# Shaping a helical minibinder against a bacterial AAA domain-containing protein

The target, an AAA domain-containing protein from Bacilli, perhaps represented by a single domain: MEPNLKVLLVSDDEVIHNQILNAISGSYSVQLIDTGDVVREVNRDVQDIVIFVQPESDIAVESIQYIKSISPSTLVIFIAKGYDFTQLRNITKAGATEFFVYPEEHSLFVSRFPAIFQNYEIQKIKKDEIFLSFTRGRGQILSIFSGNGGSGKSNLASALAQTIKLESTAEVILIDLNLQFGGIETLLSIQSNRSIADLTPVINELNESHIRNVSQKLDTSKLDVLISPCDAEAAEIITEEFVAKLLRTCRRSFDFVVVDLPSYINSQVVTALEESDQIFYVLTPDTPALKVLKQFEELAVRLGIELPSRTSIILNKTGKENEIQEKDLKNVLRFPIAASVRFDYKGLQPFLNKGEPVRKTAKEKRLIPFAKDVKKWALSLLK

The starting minibinder, 63 residues long: MSYYDPRENLIIKYGKAAIEAAKGSDEYRDDVEEALDQSRRSYRITRNPELEEIIEKLEEMLS

Here is the predicted structure of the unmutated complex.
């Protein structure tokens, strides 16, 4: 058991912080500072619990954001001087974990603080993750699609998800919705008999724990991966409603949900496209691929799938040897080009043959051209 | 089985506040969606009946 948690009381209000100190300083070691000293103090010492009393100035949101940015595990209790929804919203989004209104809720604070302290202590001893701030509440679903095979779509989806995970603190899941044939499990050498199909018994009560129990975590990037059942019979059982529930639950549980879609359109794919916040169409720079893209656009109109505001082109397998160049496509494409990724047969082949992730760590000194271009794409999504 | 969520009380307060603010105004729809998302996350951990009630009200407001 660690002997002492560090409790920091940040306050410019003598009435409020004297009430707090009188109530808790006999049982807890509490350091009091002025609001102007908070940055210096949290940089000097890691704090476990911060009790932040509403200052006269409007620096509370910025200060709490700073505290949470340098120490995500720090629990922030905000003491407000009045009830105001805008303040509650802003403080919650900044990363506060608890909110009390003084003087009205002094007794409530006193009665609850021992439990807050004890539960934090238990979580810290178990090395459990302290829950993230309220502001992460809604993730993005990113679908990766192409109407023709051989586009490099699954490689891009896998590399993008790995890269987002490595270049940020975001929670990321990669989902393989090629339900009949799979592919991601081979690219990443995942040898698990747990797949999307194992969620069938719990789909109506689906939660984050269920998803994580059937998912695999890569040793390299720590990316969560939900693989395909690779089975035609299982694919038929997985309905459009199932897909909608899966993606919506993942959006609430992860910051990024990267979805690798098969190259055909059925009710499962339509549902995934409809649920997506962004659709990335993988295009190779050749006339047959452009024709397929046009057919996809026409089909989407007939099916009522709204594309124009959320669809971007990922131009894959680019290079000087291509007769059609990116500049030639700008006047032809209805959708913006969000990224261009170089053709990199030499760089990719060793990873493909070994079934290795193309990304290993955040601080890799050498990336193959393919990975460098995917990194540029991933970084544009993290802004 | 239930576990501790240190944000549970804040999430309950935010949910109740979002419900009240959204009565008669669509201005707060994003806040209702956020509150619903976080209430569901906390309910998955804690199974608190108060969160279940808040979730139902938030769902009704978004329907």
């Amino acid at each position: 058991m660690e002997p002492n948690l560090k409790v920091l009381l940040v306050s410019d209000d003598e009435v409020i912080h004297n009430q707090i100190l009188n109530a808790i300083s006999g049982s807890y070691s509490v350091q009091l500072i002025d609001t102007g000293d908070v940055v210096r103090e949290v940089n000097r010492d890691v704090q476990d619990i911060v009790i932040f009393v509403q200052p006269e100035s409007d620096i509370a949101v910025e200060s709490i954001q700073y505290i949470k940015s340098i120490s995500p595990s720090t629990l922030v209790i905000f003491i407000a001087k009045g009830y105001d929804f805008t303040q509650l919203r802003n403080i919650t989004k900044a990363g506060a974990t608890e909110f009390f209104v003084y003087p009205e809720e002094h007794s409530l604070f006193v009665s609850r603080f021992p439990a807050i302290f004890q539960n934090y202590e238990i979580q810290k001893i178990k090395k459990d993750e302290i829950f993230l701030s309220f502001t992460r509440g809604r993730g993005q679903i990113l679908s990766i699609f192409s109407g023709n095979g051989g586009s490099g779509k699954s490689n891009l989806a896998s590399a993008l998800a790995q890269t987002i995970k490595l270049e940020s603190t975001a929670e990321v899941i990669l989902i393989d919705l090629n339900l009949q044939f799979g592919g991601i499990e081979t690219l990443l050498s995942i040898q698990s008999n747990r797949s999307i199909a194992d969620l069938t018994p719990v789909i109506n009560e689906l939660n984050e724990s269920h998803i994580r129990n059937v998912s695999q975590k890569l040793d390299t990037s720590k990316l969560d991966v939900l693989i395909s059942p690779c089975d035609a019979e299982a694919a038929e059982i997985i309905t459009e409603e199932f897909v909608a529930k899966l993606l919506r639950t993942c959006r609430r549980s992860f910051d990024f949900v990267v979805v690798d879609l098969p190259s055909y359109i059925n009710s499962q794919v339509v549902t995934a496209l409809e649920e997506s916040d962004q659709i990335f169409y993988v295009l190779t720079p050749d006339t047959p691929a452009l024709k397929v893209l046009k057919q996809f656009e026409e089909l989407a109109v007939r099916l009522g799938i709204e594309l124009p505001s959320r669809t971007s082109i990922i131009l894959n397998k680019t290079g000087k040897e291509n007769e059609i160049q990116e500049k030639d496509l700008k006047n032809v494409l209805r959708f913006p080009i969000a990224a261009s990724v170089r053709f990199d047969y030499k760089g990719l082949q060793p990873f493909l043959n070994k079934g290795e992730p193309v990304r290993k760590t955040a601080k890799e000194k050498r990336l193959i051209p393919f990975a460098k271009d995917v990194k540029k794409w991933a970084l544009s999504l993290l802004k | 089985m239930s576990y501790y969520d240190p944000r549970e009380n804040l999430i309950i307060k935010y949910g109740k506040a979002a419900i009240e603010a959204a009565k008669g105004s669509d201005e707060y729809r994003d806040d209702v969606e956020e509150a619903l998302d976080q209430s569901r996350r906390s309910y998955r951990i804690t199974r608190n009946p108060e969160l279940e009630e808040i979730i139902e009200k938030l769902e009704e407001m978004l329907s």

The site combines helical residues of the target, including Phe85, Leu88, Arg89 and Thr92, with a loop and strand running from Gly95 to Phe100. Glu105, Arg112, Asn119 and Phe134 also meet the starting binder, mainly through its first helix and the loop before it. All structures and binding effects described here are computed, not measured in a laboratory.

Each design is built on the baseline, the best design so far, and compared with it. Changes always refer to binder residues.

## The two ends of helix 1

The first design combines Arg7→Lys and Ala21→Leu, and the predicted effect is strongly negative. In the baseline, binder Arg7 rests against target Phe134, while Ala21, farther along helix 1, touches target Phe85. Lysine keeps the positive charge but lacks the flat guanidinium group that can stack on a ring, and leucine needs more room than alanine. The variant cannot be placed reliably on the target, so neither change can be singled out. The starting sequence remains the baseline.

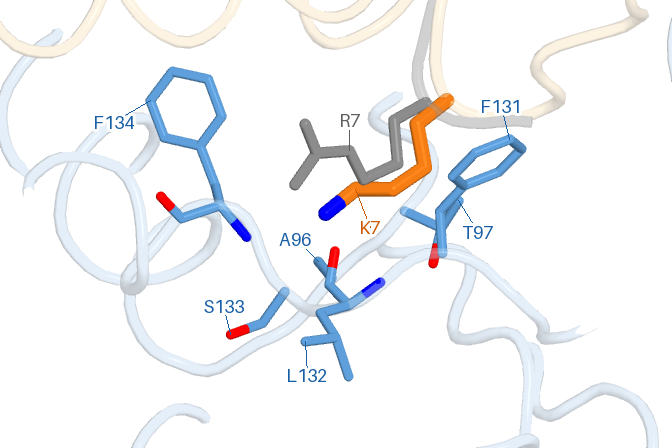
Arg7→Lys, laid onto the baseline pose near target Ala96, Thr97 and Phe134, with the old side chain gray, the new one orange and target residues blue. These views use one predicted model apiece and draw its polar contacts as dashes; some don't hold up in repeat predictions, and the text doesn't count them.

## The middle of helix 1 and the face of helix 2

With Tyr14→Phe and Asp37→Arg, the next design is superior by the score. Binder Tyr14 lies against target Phe85, Arg89 and Phe134; phenylalanine keeps these neighbors and adds Leu88 and Thr92, as might suit a less polar ring on a largely nonpolar patch. On helix 2, Asp37 has no lasting partner, whereas Arg37 reaches target Glu171 and forms a salt bridge with Asp255. Binder Leu10 also gains contact with target Phe134. Either change could explain the gain, and both enter the baseline.

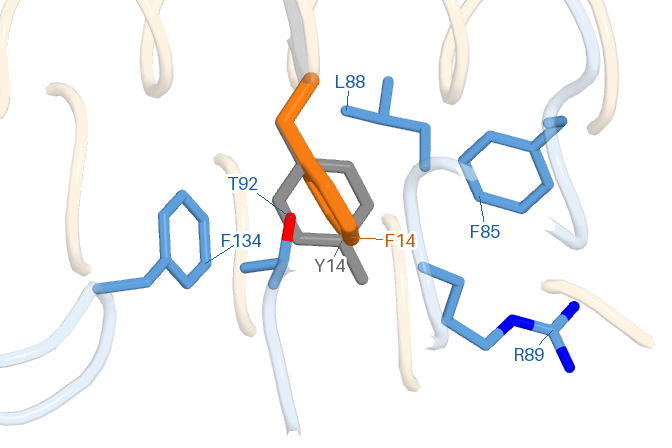
Tyr14→Phe, with the old binder laid onto the new pose, beside target Phe85, Leu88, Arg89, Thr92 and Phe134.

Asp31→Gln together with Arg40→Ser gives a design that is far inferior by the score. Binder Asp31, on helix 2, touches target Phe85 and forms a salt bridge with Arg89. Glutamine can hydrogen-bond but has no charge to pair with arginine. Binder Arg40 only grazes target Ser168, Thr169 and Leu382, so the salt bridge seems the likelier loss, although no dependable model of the complex emerges to confirm it. The baseline stands.

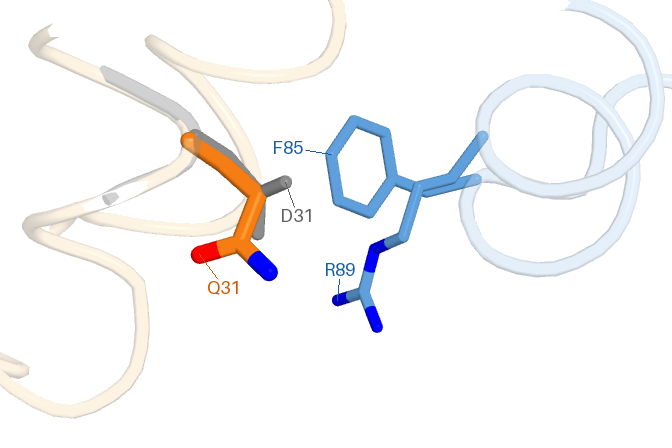
Asp31→Gln, laid onto the baseline pose beside target Phe85 and Arg89.

## The N-terminal loop and helix 2

For Pro6→Tyr with Arg37→His, the predicted effect is large and negative. Binder Pro6 sits just before helix 1 and brushes target Thr97 and Glu98. Tyrosine adds bulk there and removes proline's restraint on the backbone. Histidine, shorter than arginine and mostly neutral, is unlikely to maintain the salt bridge from position 37 to target Asp255. The binder's placement becomes uncertain, leaving both explanations open, and neither change is kept.

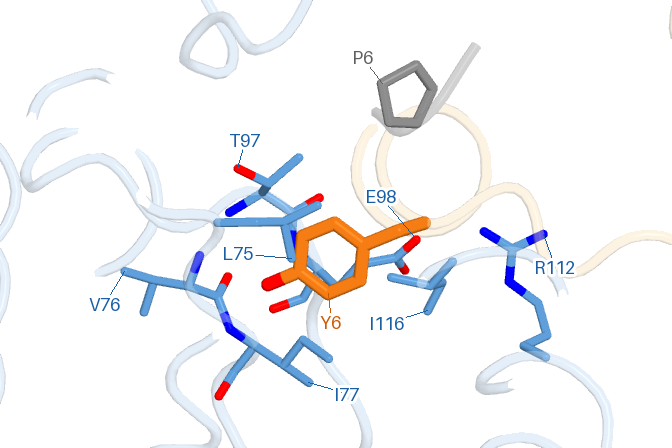
Pro6→Tyr, laid onto the baseline pose near target Leu75, Thr97, Glu98, Arg112 and Ile116.

Another design carries Tyr4→His, Asp31→Gln and Gln38→Ser, and it scores far below the baseline. Binder Tyr4, in the opening loop, leans on target Asn119. Binder Gln38 touches target Phe134 and Thr135 and hydrogen-bonds to the Thr135 backbone. Both replacements are smaller and may fall short of these partners, while Gln31 again removes the charge facing target Arg89. No reliable complex is predicted, and the changes are dropped. Two heavy losses now share Asp31→Gln, which suggests that the acid matters without isolating its effect.

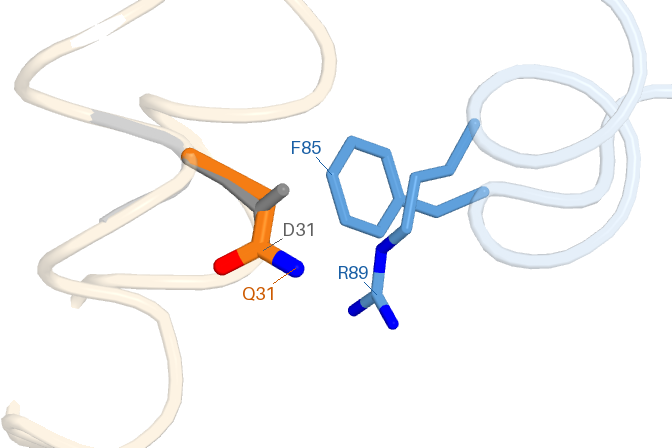
Asp31→Gln, laid onto the baseline pose, with target Phe85 and Arg89 drawn.

## The aromatic ring at position 14 and the contacts near Asp255

Phe14→Tyr paired with Arg41→Leu is inferior by the score. In the baseline, binder Arg41 on helix 2 forms a salt bridge with target Asp255 and hydrogen-bonds to the backbone of Thr135, Gly137 and Phe254. Leucine can do neither and finds no stable partner. The binder shifts, and Tyr14 touches only target Phe85 and Arg89. Binder Arg7 gains contact with target Thr97 but loses its hydrogen bond to the Phe134 backbone, and Leu10 and Ile11 also leave Phe134. Losing the polar network of Arg41 is a plausible cause, and the baseline is unchanged.

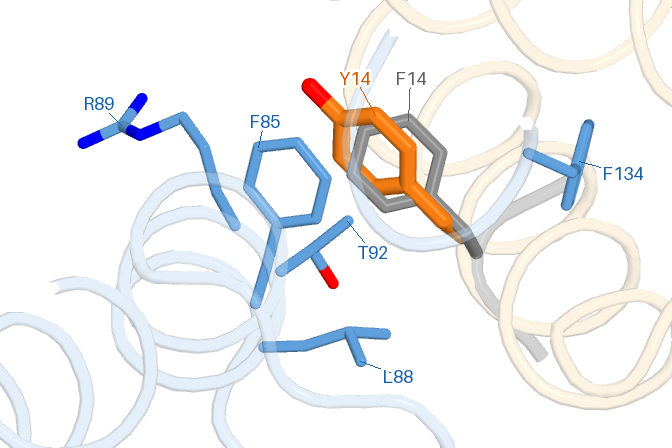
Phe14→Tyr among target Phe85, Leu88, Arg89, Thr92 and Phe134.

When Phe14→Tyr comes with Gly15→Ala and Arg37→Glu, the predicted effect is positive. The binder again shifts, and its Arg7, Leu10 and Ile11 give up their contacts with target Phe134. This time Tyr14 keeps Phe85, Leu88, Arg89 and Thr92, losing only Phe134. Binder Arg7 now lies along target Thr97 and hydrogen-bonds to the backbone of Thr92 and Ala96.

Neither glycine nor alanine at position 15 holds a target contact, but alanine favors helices and may steady helix 1. Glu37 loses the contacts that arginine made with target Glu171 and Asp255, so that salt bridge is evidently dispensable. The opposite outcomes of the two Phe14→Tyr designs also show that the hydroxyl alone does not decide the result. All three changes are carried forward.

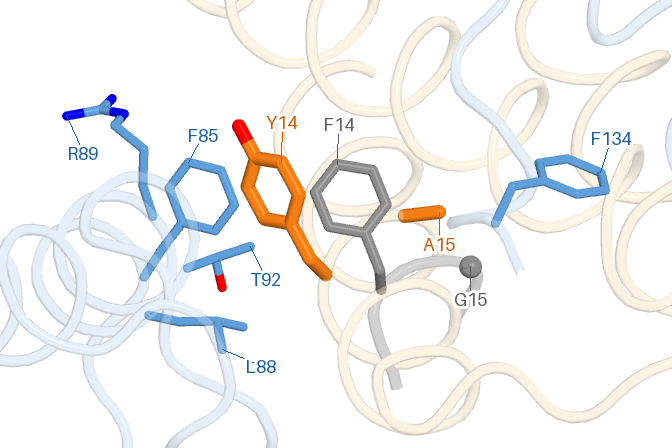
Phe14→Tyr and Gly15→Ala, with target Phe85, Leu88, Arg89, Thr92 and Phe134.

## Helix 1 along Phe99 and Phe85

The combination of Lys13→Ile, Tyr14→Phe and Gln38→Phe has a sharply negative predicted effect. Binder Lys13 lays its chain against target Leu88, hydrogen-bonds to the Phe99 backbone and forms a salt bridge with Glu105. Isoleucine offers a nonpolar surface but no charged tip. Phe14 removes the hydroxyl from the ring beside target Phe85, and Phe38 adds bulk where glutamine now only skims target Thr92. With no trustworthy pose, the three effects cannot be separated. The baseline is retained.

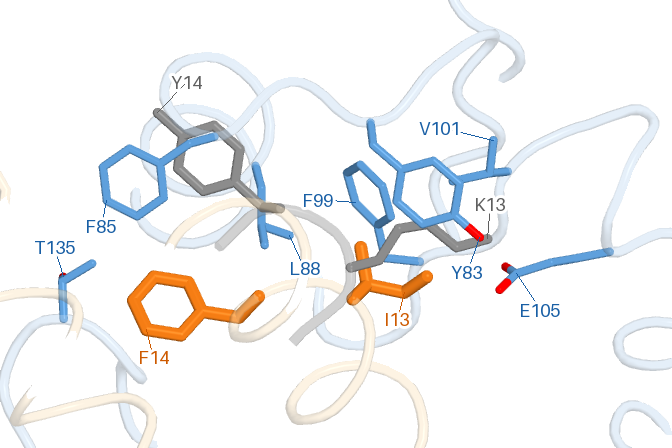
Tyr14→Phe and Lys13→Ile near target Phe85, Leu88, Phe99 and Glu105.

A design with Ala17→Val, Ala18→Gln and Arg44→Ser comes out much inferior by the score. Both binder alanines lie against target Phe85, where small side chains let helix 1 approach closely. Branched valine and long, polar glutamine may crowd the ring. Binder Arg44, on helix 2, makes only glancing contact around target Arg138 and Phe254. Crowding is therefore a reasonable inference, though the variant has no well-defined pose in which to check it. These changes are discarded.

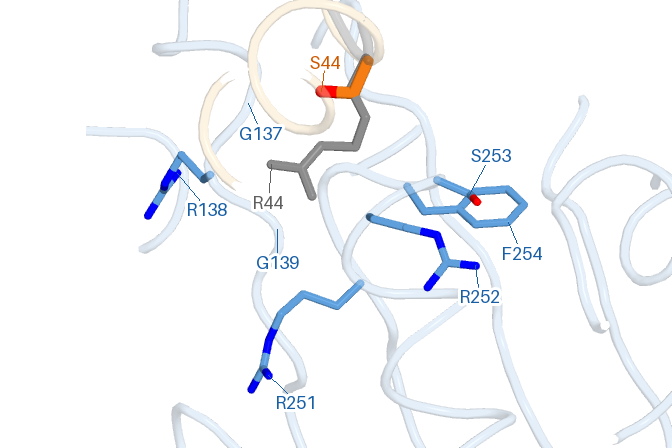
Arg44→Ser, laid onto the baseline pose near target Gly137, Arg138, Arg251 and Phe254.

Lys13→Val with Tyr14→Phe produces a large negative predicted effect. Valine is short and uncharged, so it cannot reproduce lysine's polar bonds to target Phe99 and Glu105, and the model no longer settles on a binding position. Phenylalanine at binder position 14 was accommodated in an earlier baseline, which points toward the loss of Lys13 here. That remains an inference, because both Lys13 replacements come with Phe14 and the pose has since moved. The baseline keeps Lys13 and Tyr14.

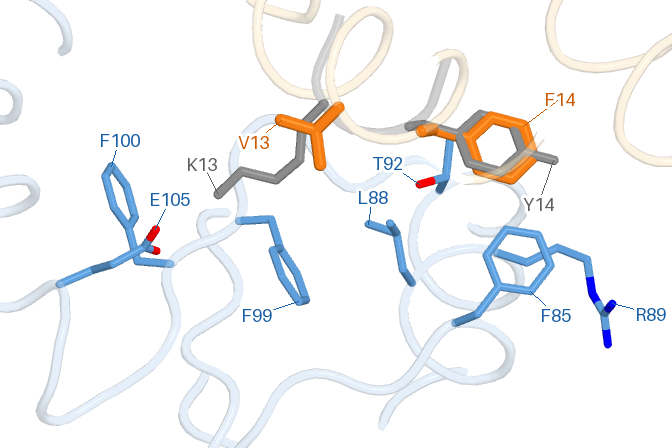
Tyr14→Phe and Lys13→Val beside target Phe85, Leu88, Phe99 and Glu105.

## The outlying loops

Tyr3→Ile and Arg47→Gln together are neutral by the score. Binder Tyr3 touches target Thr169, a contact that isoleucine does not maintain. Binder Arg47 lies near target Arg212, and glutamine removes this pairing of like charges without finding a partner. A small loss may offset a small gain, or both loop positions may matter little. The baseline stays as it is.

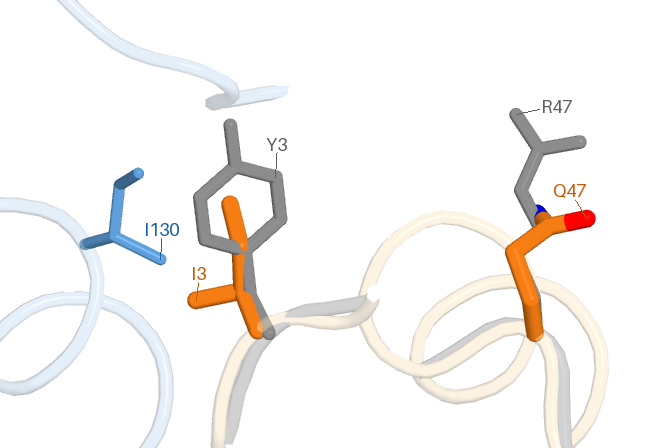
Arg47→Gln and Tyr3→Ile, with the old binder laid onto the new pose and target Ile130 drawn.

## Around Phe85 and Thr92

The predicted effect of Ala21→Leu with Gln38→Leu is positive. In the current baseline, binder Ala21 has no persistent target contact, while the longer leucine reaches target Phe85. Leu38, like the glutamine before it, only grazes target Thr92. The pose shifts, and binder Leu10 loses contact with target Glu98. Added nonpolar contact with Phe85 is the most visible explanation, though Leu38 may contribute. Leu21 also appeared in the first design, so its value may depend on the pose, or Arg7→Lys may have caused that loss. Both leucines join the baseline.

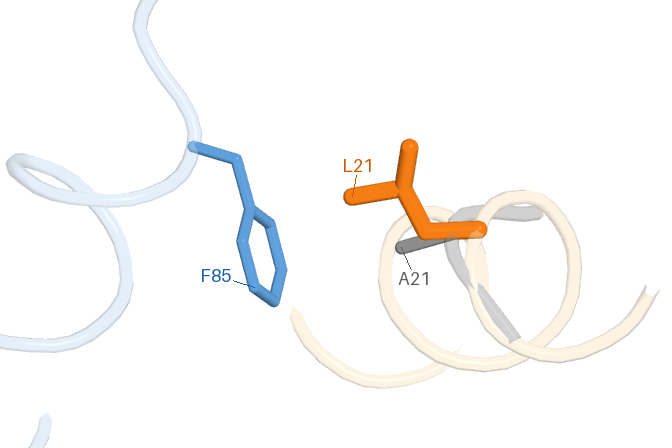
Ala21→Leu beside target Phe85, with the old binder laid onto the new pose.

Tyr14→Glu and Leu21→Phe yield a design markedly inferior by the score. Glutamate might pair with target Arg89, but it replaces the ring covering Phe85, Leu88 and Thr92 with a charge that is costly to bury. Phenylalanine at binder position 21 is larger and stiffer than leucine and may fit poorly against target Phe85. No convincing complex is obtained to distinguish these possibilities, and neither change is adopted.

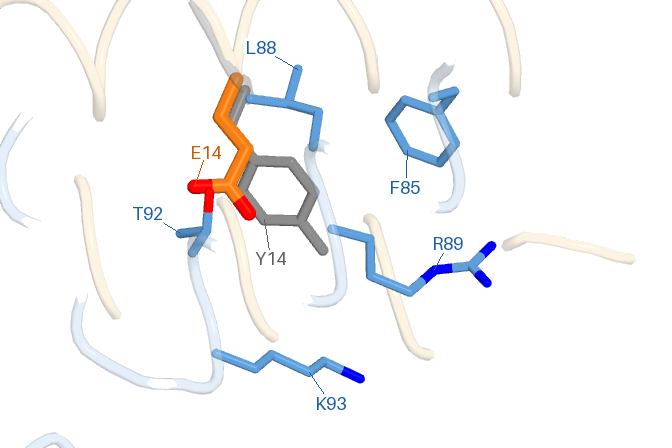
Tyr14→Glu, laid onto the baseline pose among target Phe85, Leu88, Arg89, Thr92 and Lys93.

## What the target asks of a binder

The best design overall is the baseline containing both new leucines: MSYYDPRENLIIKYAKAAIELAKGSDEYRDDVEEALELSRRSYRITRNPELEEIIEKLEEMLS

It differs from the start by Gly15→Ala, Ala21→Leu, Asp37→Glu and Gln38→Leu. It is far superior by the score, and its interface is predicted with confidence.

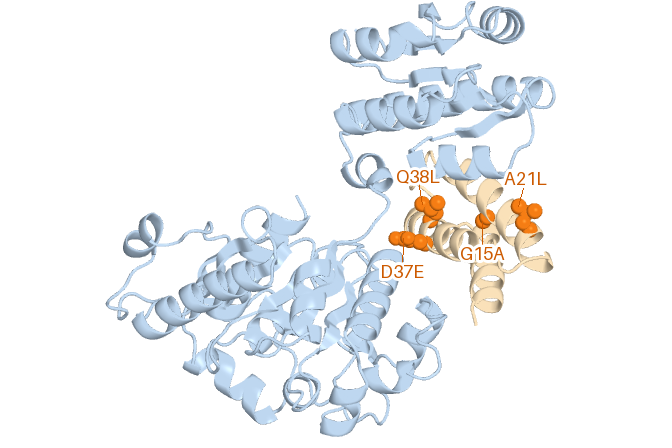
The final complex, with the target pale blue, the binder pale orange and side chains that differ from the start as orange spheres.

The predictions favor a helix that covers the target's Phe85, Leu88 and Thr92 with nonpolar surface. Binder position 14 suits an aromatic ring, positions 17 and 18 small alanines, and position 21 a leucine in the final pose. Binder Tyr28 adds contact with target Phe85, and Leu10 extends the packing to Ala96, Thr97 and Phe99. In the opening loop, binder Tyr4 meets target Asn119, and Pro6 meets Leu75 and Thr97.

Around this core, the predictions favor long or charged side chains with specific partners. Binder Arg7 bonds to the target backbone at Thr92 and Ala96, Lys13 reaches the Phe99 backbone and Glu105, Asp31 pairs with Arg89, and Arg41 pairs with Asp255. Binder positions 3, 37 and 47 appear more tolerant.

Since every design alters several residues, the cautions are inferences. The predictions argue against removing the charges at binder positions 13, 31 and 41, putting an acid in place of the ring at 14, or crowding target Phe85 with larger residues at 17 and 18 or a ring at 21.